# A helical minibinder against ElaA

The binder covers a mostly helical surface of the ElaA protein from Bacteroidota, where nonpolar side chains lie among charged and polar ones. It is a 71-residue minibinder that meets this surface mainly through its first helix.

Target sequence: MENPILTWEIKPFNALSLDELYKILQLRQEVFVLEQACVYNDLDDKDRKSAHLMAWHGDALAAYTRLIPYGISYSDAVSIGRVVVANEFRGEGVGKELMVRSIAGTQDLFGRHPIKIGAQQHLKAFYNRLGFEQTSEPYLDAGIAHIEMTRL

Starting binder: SLTKEQRRALRIELYIRVVEAQEDRNDAKEELENLGDKNSARGQELKRIIAKNNKKLEKLEKMIEALEAMD

Modelled complex:
């Protein structure tokens, strides 16, 4: 039961290869649409404006986030979205490392702004440990309880 | 002298250390909050961990600011 060796990359949309884009969208569809059984339009026109953080195990995309510039999702913050770990790579540390690198990536790419996320409510404690605090009442998104959380 | 790519890699590593130090501090704060006797040996160790990470965060912030000023 070893932690996998992962190669981490951040690329703007226009630097993604077709294969990279395909694997990103495939992973998002597998987890958010199929596994979570939510019918929604995953492609929301933010991908072209965003940086894409990828964790690779060989040719397999193991984990991914979308790093969203200031003012795109929130008028007063940068954002991290589409937080996903492929099922076979879920375990101790991968989700935390993904978020640590996502936070660092937004600060490097977009400056030291507040970071806002729409988090599933049951993950509040996980995000609290990373310095996020709840900044909204709970709301439903695709039938799942969410909270807005902000990291300063 | 460092290249632009090397400076970016270093900035990302410094930001990673910032988030890790914040996590270590938050863990210690949470344990201290739940500890029955905050003046116990464990409580005093937790207070030292919090202080250590506060100093680390201050140092990391200065390093990041210096590196960003080069760009």
């Amino acid at each position: 039961m070893e932690n996998p060796i992962l190669t981490w990359e951040i690329k703007p949309f226009n630097a993604l290869s077709l294969d990279e884009l395909y694997k990103i969208l495939q992973l998002r569809q597998e987890v958010f649409v199929l596994e979570q059984a939510c019918v929604y339009n995953d492609l929301d026109d933010k991908d072209r404006k965003s940086a894409h953080l990828m964790a690779w195990h060989g040719d397999a995309l193991a984990a991914y986030t979308r790093l969203i510039p200031y003012g795109i999702s929130y008028s007063d913050a940068v954002s991290i979205g589409r937080v996903v770990v492929a099922n076979e790579f879920r375990g101790e540390g991968v989700g935390k490392e993904l978020m640590v690198r996502s936070i660092a990536g937004t600060q490097d790419l977009f400056g030291r702004h507040p970071i806002k996320i729409g988090a599933q409510q049951h993950l509040k404690a996980f995000y609290n440990r990373l310095g996020f605090e709840q900044t909204s009442e709970p709301y439903l998104d695709a039938g799942i309880a969410h909270i807005e959380m902000t990291r300063l | 002298s460092l290249t632009k790519e090397q400076r970016r890699a270093l900035r990302i590593e410094l930001y990673i250390r910032v988030v890790e130090a914040q996590e270590d501090r938050n863990d210690a704060k949470e344990e201290l909050e739940n500890l029955g006797d905050k003046n116990s040996a464990r409580g005093q160790e937790l207070k030292r961990i919090i202080a250590k990470n506060n100093k680390k965060l201050e140092k990391l912030e200065k390093m990041i600011e210096a590196l960003e000023a080069m760009d």

Every structure and every effect on binding described here comes from computation, not experiment. Mutations are always in the binder, and each variant is compared with the parent sequence, the best design up to that point. Only an improvement is carried forward.

## 1. Val19→Lys

Val19, in the first helix, rests against target Val100 and Ile103. With lysine here, predicted affinity falls sharply. No reliable binding arrangement emerges, probably because burying a charge against these nonpolar groups is costly.

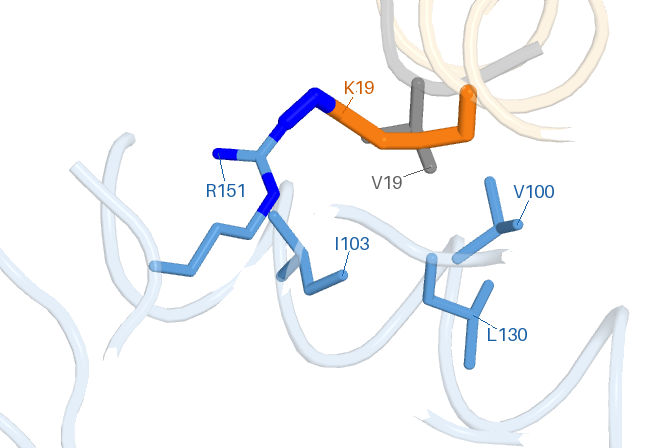
Val19→Lys near target Val100, Ile103, Leu130 and Arg151, with the old side chain gray, the new one orange and target residues blue. In every panel, a dashed line is a polar contact in that particular model; the discussion ignores those that don't recur across predictions.

## 2. Tyr15→Arg

One helical turn earlier, Tyr15 lies across target Ala104, Gln107 and Asp108. The arginine variant is a better predicted binder and becomes the parent sequence. Arg15 keeps those contacts, and its charge plausibly suits the acidic Asp108. The gain comes despite the nearby positive charge of target Arg112, which loses its salt bridge to binder Glu68.

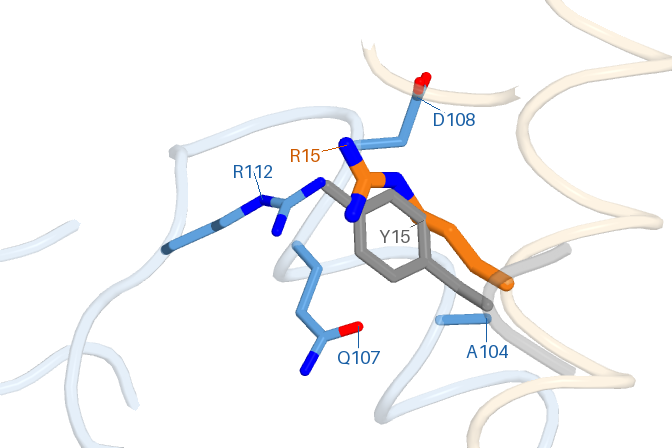
Tyr15→Arg beside target Ala104, Gln107, Asp108 and Arg112.

## 3. Ile12→Val and Gln22→Lys

Ile12 touches target Asp108, while Gln22 hydrogen-bonds to target Arg151. This variant is expected to be a weaker binder. Val12 still reaches Asp108, but Lys22 only grazes Arg151. The smaller side chain, the lost hydrogen bond or both could be responsible.

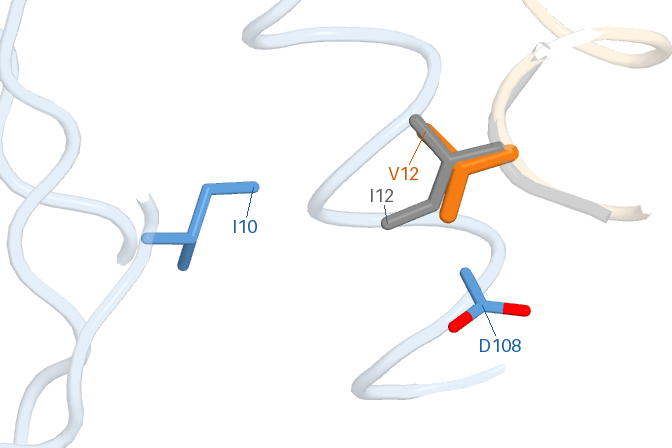
Ile12→Val with target Ile10 and Asp108.

## 4. Arg15→Leu

Arg15 spans target Ala104, Gln107 and Asp108. Predicted affinity falls with leucine. Of those partners it keeps only Ala104, and binder Ile16 loses touch with target Arg101. A shorter, nonpolar side chain seems unable to serve the polar part of this site.

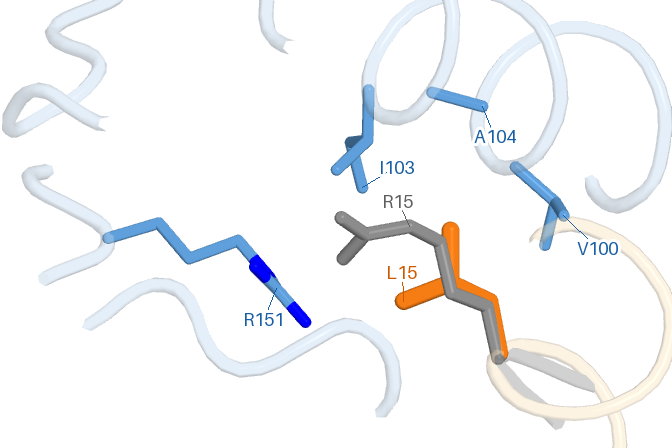
Arg15→Leu near target Val100, Ile103, Ala104 and Arg151, with the old binder laid onto the new pose.

## 5. Gln22→Lys and Asp27→Phe

Gln22 hydrogen-bonds to target Arg151, and Asp27 now only brushes target Arg129. Predicted affinity is essentially unchanged, so the parent sequence stays. Lys22 gives up the hydrogen bond, while Phe27 settles against Arg129. A loss and a gain may cancel, or both may be minor.

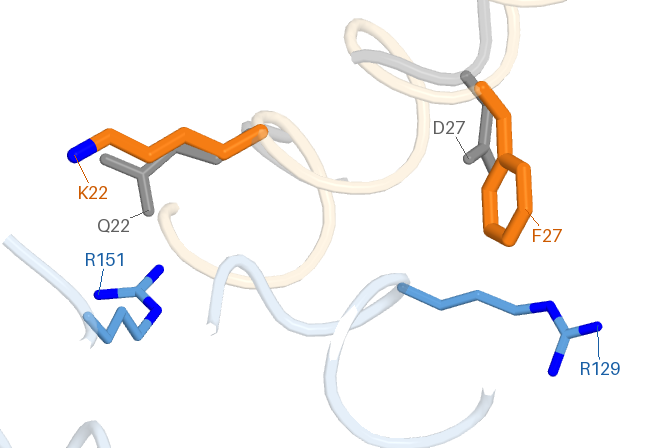
Gln22→Lys and Asp27→Phe with target Arg129 and Arg151.

## 6. Glu5→Ala

Glu5, early in the first helix, has no lasting contact with the target. Alanine leaves predicted binding about where it was. It finds no steady partner either, as expected of a position outside the interface.

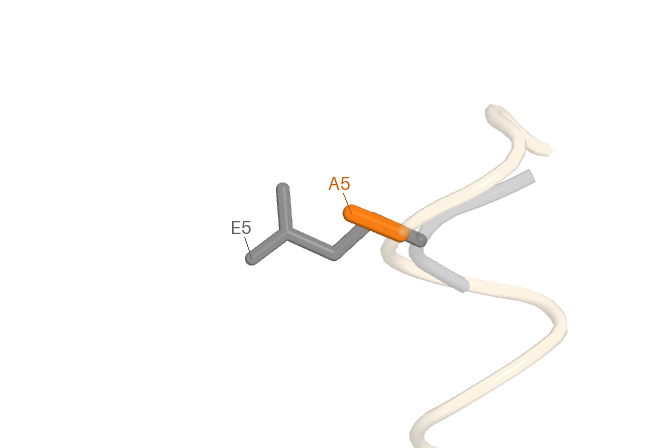
Glu5→Ala, with no target residue close enough to draw.

## 7. Ile16→Met

Ile16 sits against target Val100 and Arg101. The methionine variant is a comparable predicted binder and is not retained. Met16 keeps both contacts, suggesting that a flexible nonpolar chain fits. Binder Glu23 meanwhile trades its salt bridge with target Lys96 for one with Arg151, touches target Leu130 and hydrogen-bonds to the backbone of target Gly131.

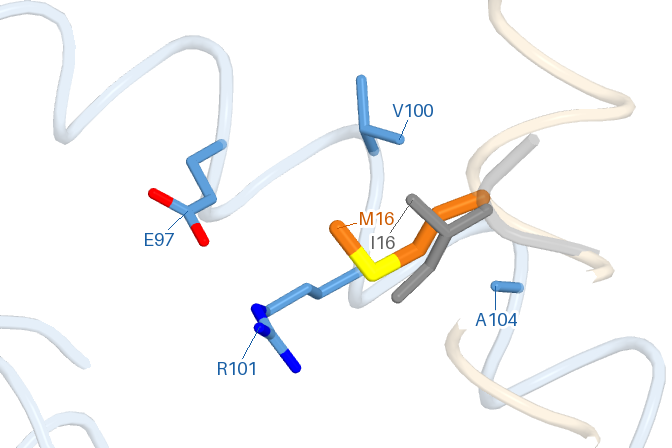
Ile16→Met among target Glu97, Val100, Arg101 and Ala104.

## 8. Ile16→Gln and Asp27→Ser

Ile16 contacts target Val100 and Arg101, whereas Asp27 scarcely reaches target Arg129. Together the mutations give a much poorer predicted binder, with no dependable docking. A polar amide in the nonpolar contact at position 16 is a plausible cause, although this variant alone cannot separate the two changes.

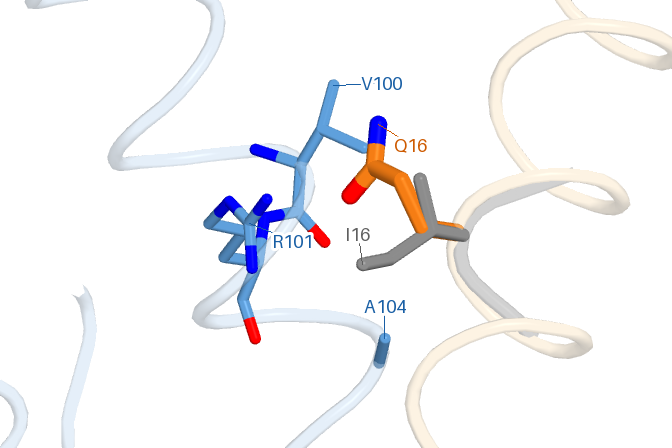
Ile16→Gln near target Val100, Arg101 and Ala104, with the variant laid onto the earlier design's pose.

## 9. Glu23→Lys

Glu23 forms a salt bridge with target Lys96. When its charge is reversed, predicted affinity falls. Lys23 lies against Lys96, so repulsion probably replaces attraction.

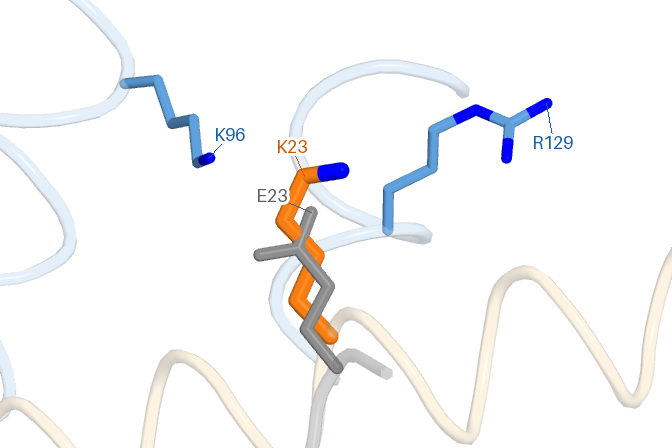
Glu23→Lys with target Lys96 and Arg129.

## 10. Arg11→Ala

Arg11 pairs its charge with target Asp108. The alanine variant is expected to be a far weaker binder. It cannot be placed on the target with confidence, which suggests that positive charge here helps locate the helix.

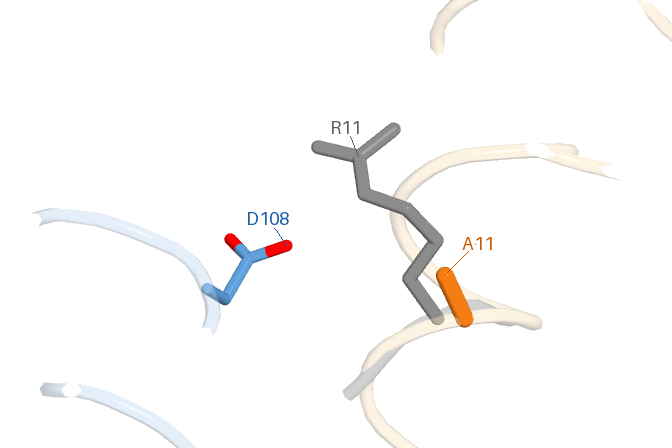
Arg11→Ala beside target Asp108.

## 11. Ile12→Lys

Ile12 also adjoins target Asp108. Predicted affinity falls steeply with lysine, and the modelled complex is too uncertain to read. Although an acid is nearby, this position seems to need nonpolar packing more than another positive charge.

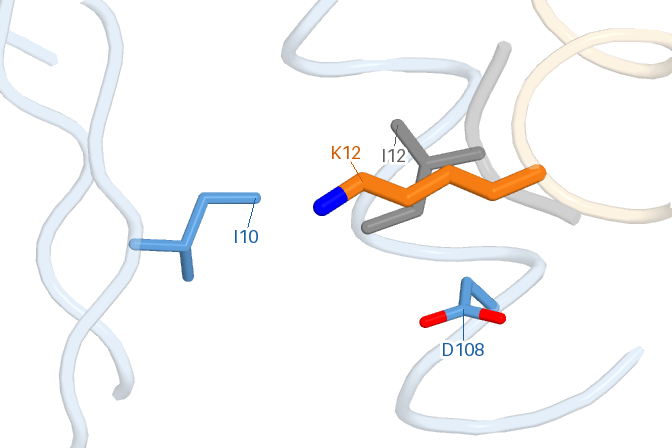
Ile12→Lys with target Ile10 and Asp108.

## 12. Ile12→Leu and Asp24→Glu

Ile12 leans on target Asp108, and Asp24 has no steady target partner. Predicted affinity rises, and both mutations enter the parent sequence. Leu12 now meets target Ala104, as do binder Ile16 and Val19, while Glu24 remains unengaged. Closer packing around Ala104 is a likely reason, but neither mutation is tested alone.

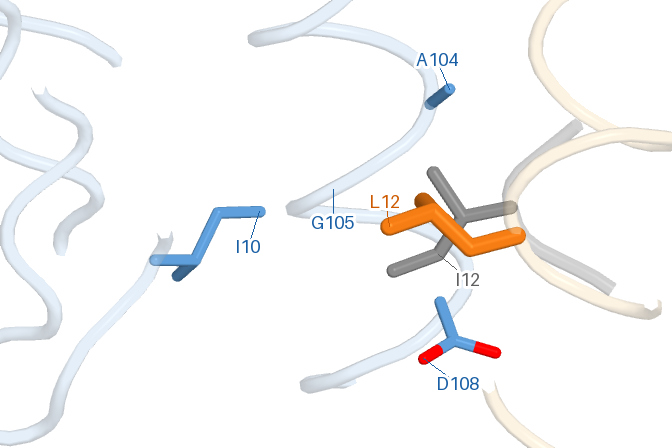
Ile12→Leu among target Ile10, Ala104, Gly105 and Asp108.

## 13. Ile16→Lys

In the new parent sequence, Ile16 touches target Arg101 and Ala104. Lysine makes a far poorer predicted binder, without a well-defined complex. Its charge is probably unwelcome in a nonpolar contact next to an arginine.

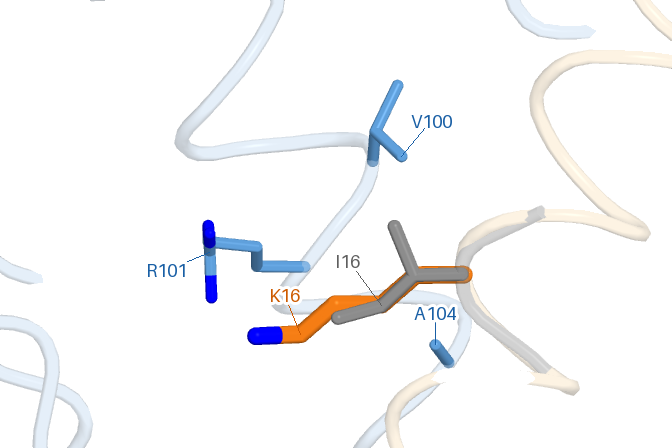
Ile16→Lys near target Val100, Arg101 and Ala104, with the variant laid onto the earlier design's pose.

## 14. Ile16→Phe

The same isoleucine, against target Arg101 and Ala104, gives way to an aromatic residue. Predicted affinity falls a long way, and no trustworthy pose results. Since methionine is tolerated, the ring's rigid bulk is the likely problem.

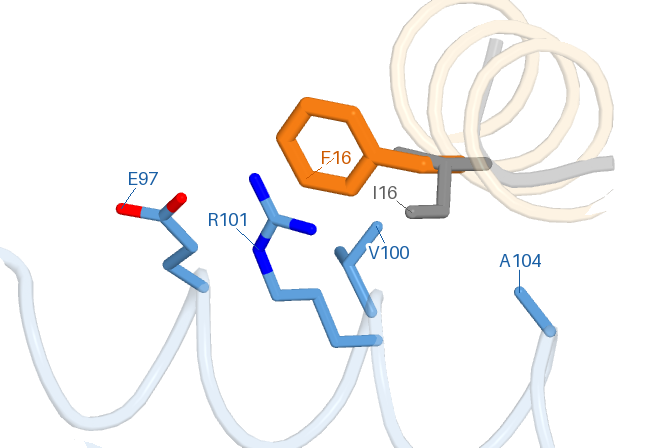
Ile16→Phe among target Glu97, Val100, Arg101 and Ala104.

## 15. Arg15→Asp

Arg15 runs along target Ala104 and Gln107 and here forms a salt bridge with target Asp108. With aspartate, the design is expected to be a much weaker binder, and its placement becomes unreliable. The short acid presumably loses packing and repels Asp108, outweighing any attraction to target Arg112.

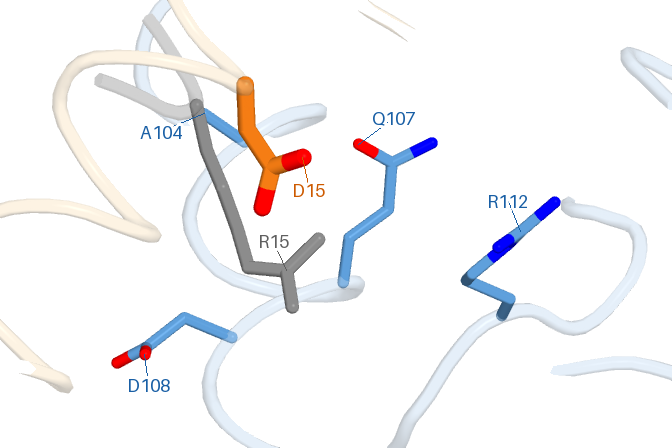
Arg15→Asp beside target Ala104, Gln107, Asp108 and Arg112.

## 16. Asp27→Ser

Asp27, in glancing contact with target Arg129, is now mutated alone. Predicted affinity rises greatly, and Ser27 joins the parent sequence. Serine itself hardly touches Arg129, but binder Glu23 and Asn26 now pack against that residue, and Asn26 hydrogen-bonds to its backbone. A small, neutral side chain may let these neighbours settle closer. The result also points to Gln16 as the liability in variant 8, though the parent sequence differs.

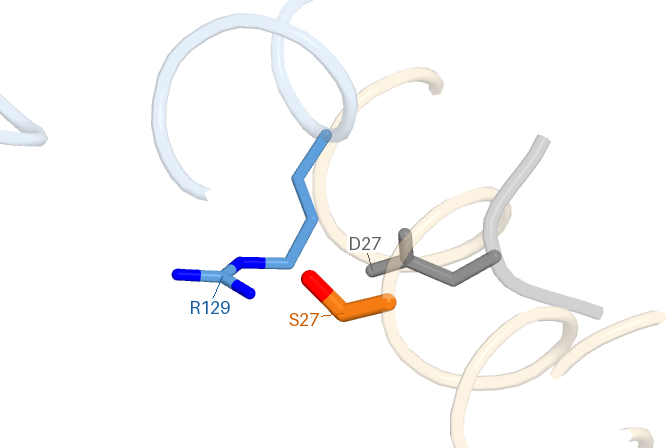
Asp27→Ser beside target Arg129.

## 17. Val19→Gln

Val19 still nestles against target Val100 and Ile103. The glutamine variant is a much poorer predicted binder and yields no credible complex. Taken with the lysine result, this suggests that the patch disfavors longer polar side chains, charged or not.

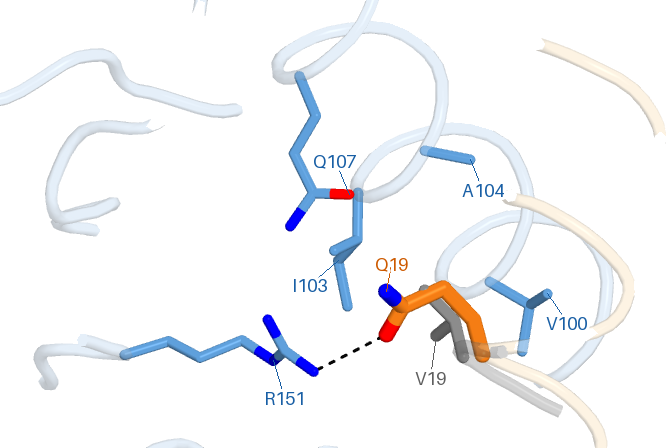
Val19→Gln among target Val100, Ile103, Ala104, Gln107 and Arg151.

## 18. Leu12→Arg and Asn26→Trp

Leu12 contacts target Ala104 and Asp108, while Asn26 touches target Arg129 and hydrogen-bonds to its backbone. Predicted affinity falls heavily. Arg12 gains a salt bridge to Asp108 but leaves Ala104. Trp26 lies against target Arg129 and Glu133 and hydrogen-bonds to the backbone of target Asn128, while binder Glu23 loses contact with target Arg129 and Leu130. The lost packing may outweigh the new contacts, but the cost cannot be assigned to either mutation.

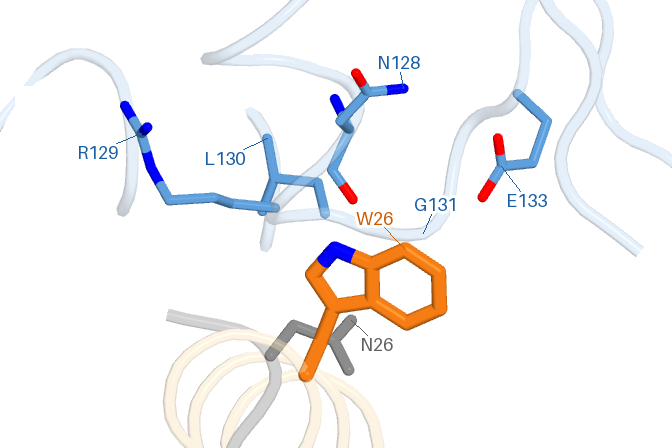
Asn26→Trp among target Asn128, Arg129, Leu130, Gly131 and Glu133.

## What ElaA wants from a binder

The best design is variant 16, which carries Ile12→Leu, Tyr15→Arg, Asp24→Glu and Asp27→Ser. It is expected to be a far stronger binder than the start, and its interface is modelled with confidence.

Final binder: SLTKEQRRALRLELRIRVVEAQEERNSAKEELENLGDKNSARGQELKRIIAKNNKKLEKLEKMIEALEAMD

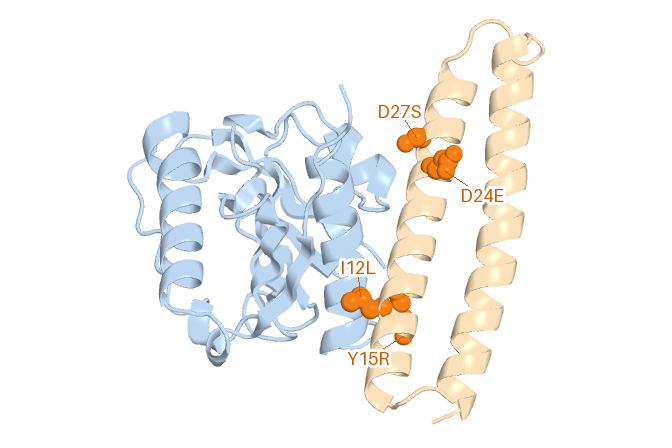
The final complex, with the target pale blue, the binder pale orange and side chains that differ from the start as orange spheres.

The predictions favor a helix with an aliphatic stripe at positions 12, 16 and 19, laid over target Val100, Ile103 and Ala104. Leucine or isoleucine suits 12, isoleucine or methionine suits 16, and valine suits 19. Every variant that puts a positive or polar side chain in this stripe, or an aromatic ring at 16, is a far poorer predicted binder.

Around the stripe, they favor complementary charge. Binder Arg8 and Arg15 face target Asp108, and Arg11 is worth keeping, although its salt bridge is not seen in the final model. Binder Glu23 pairs with target Lys96, and binder Gln22 hydrogen-bonds to target Arg151. Leucine or aspartate at 15 and lysine at 23 are best avoided.

Near target Arg129, the favored arrangement has binder Asn26 bonding to the backbone, binder Glu30 forming a salt bridge, and a small, neutral serine at 27, which appears to leave its neighbours room to make contact.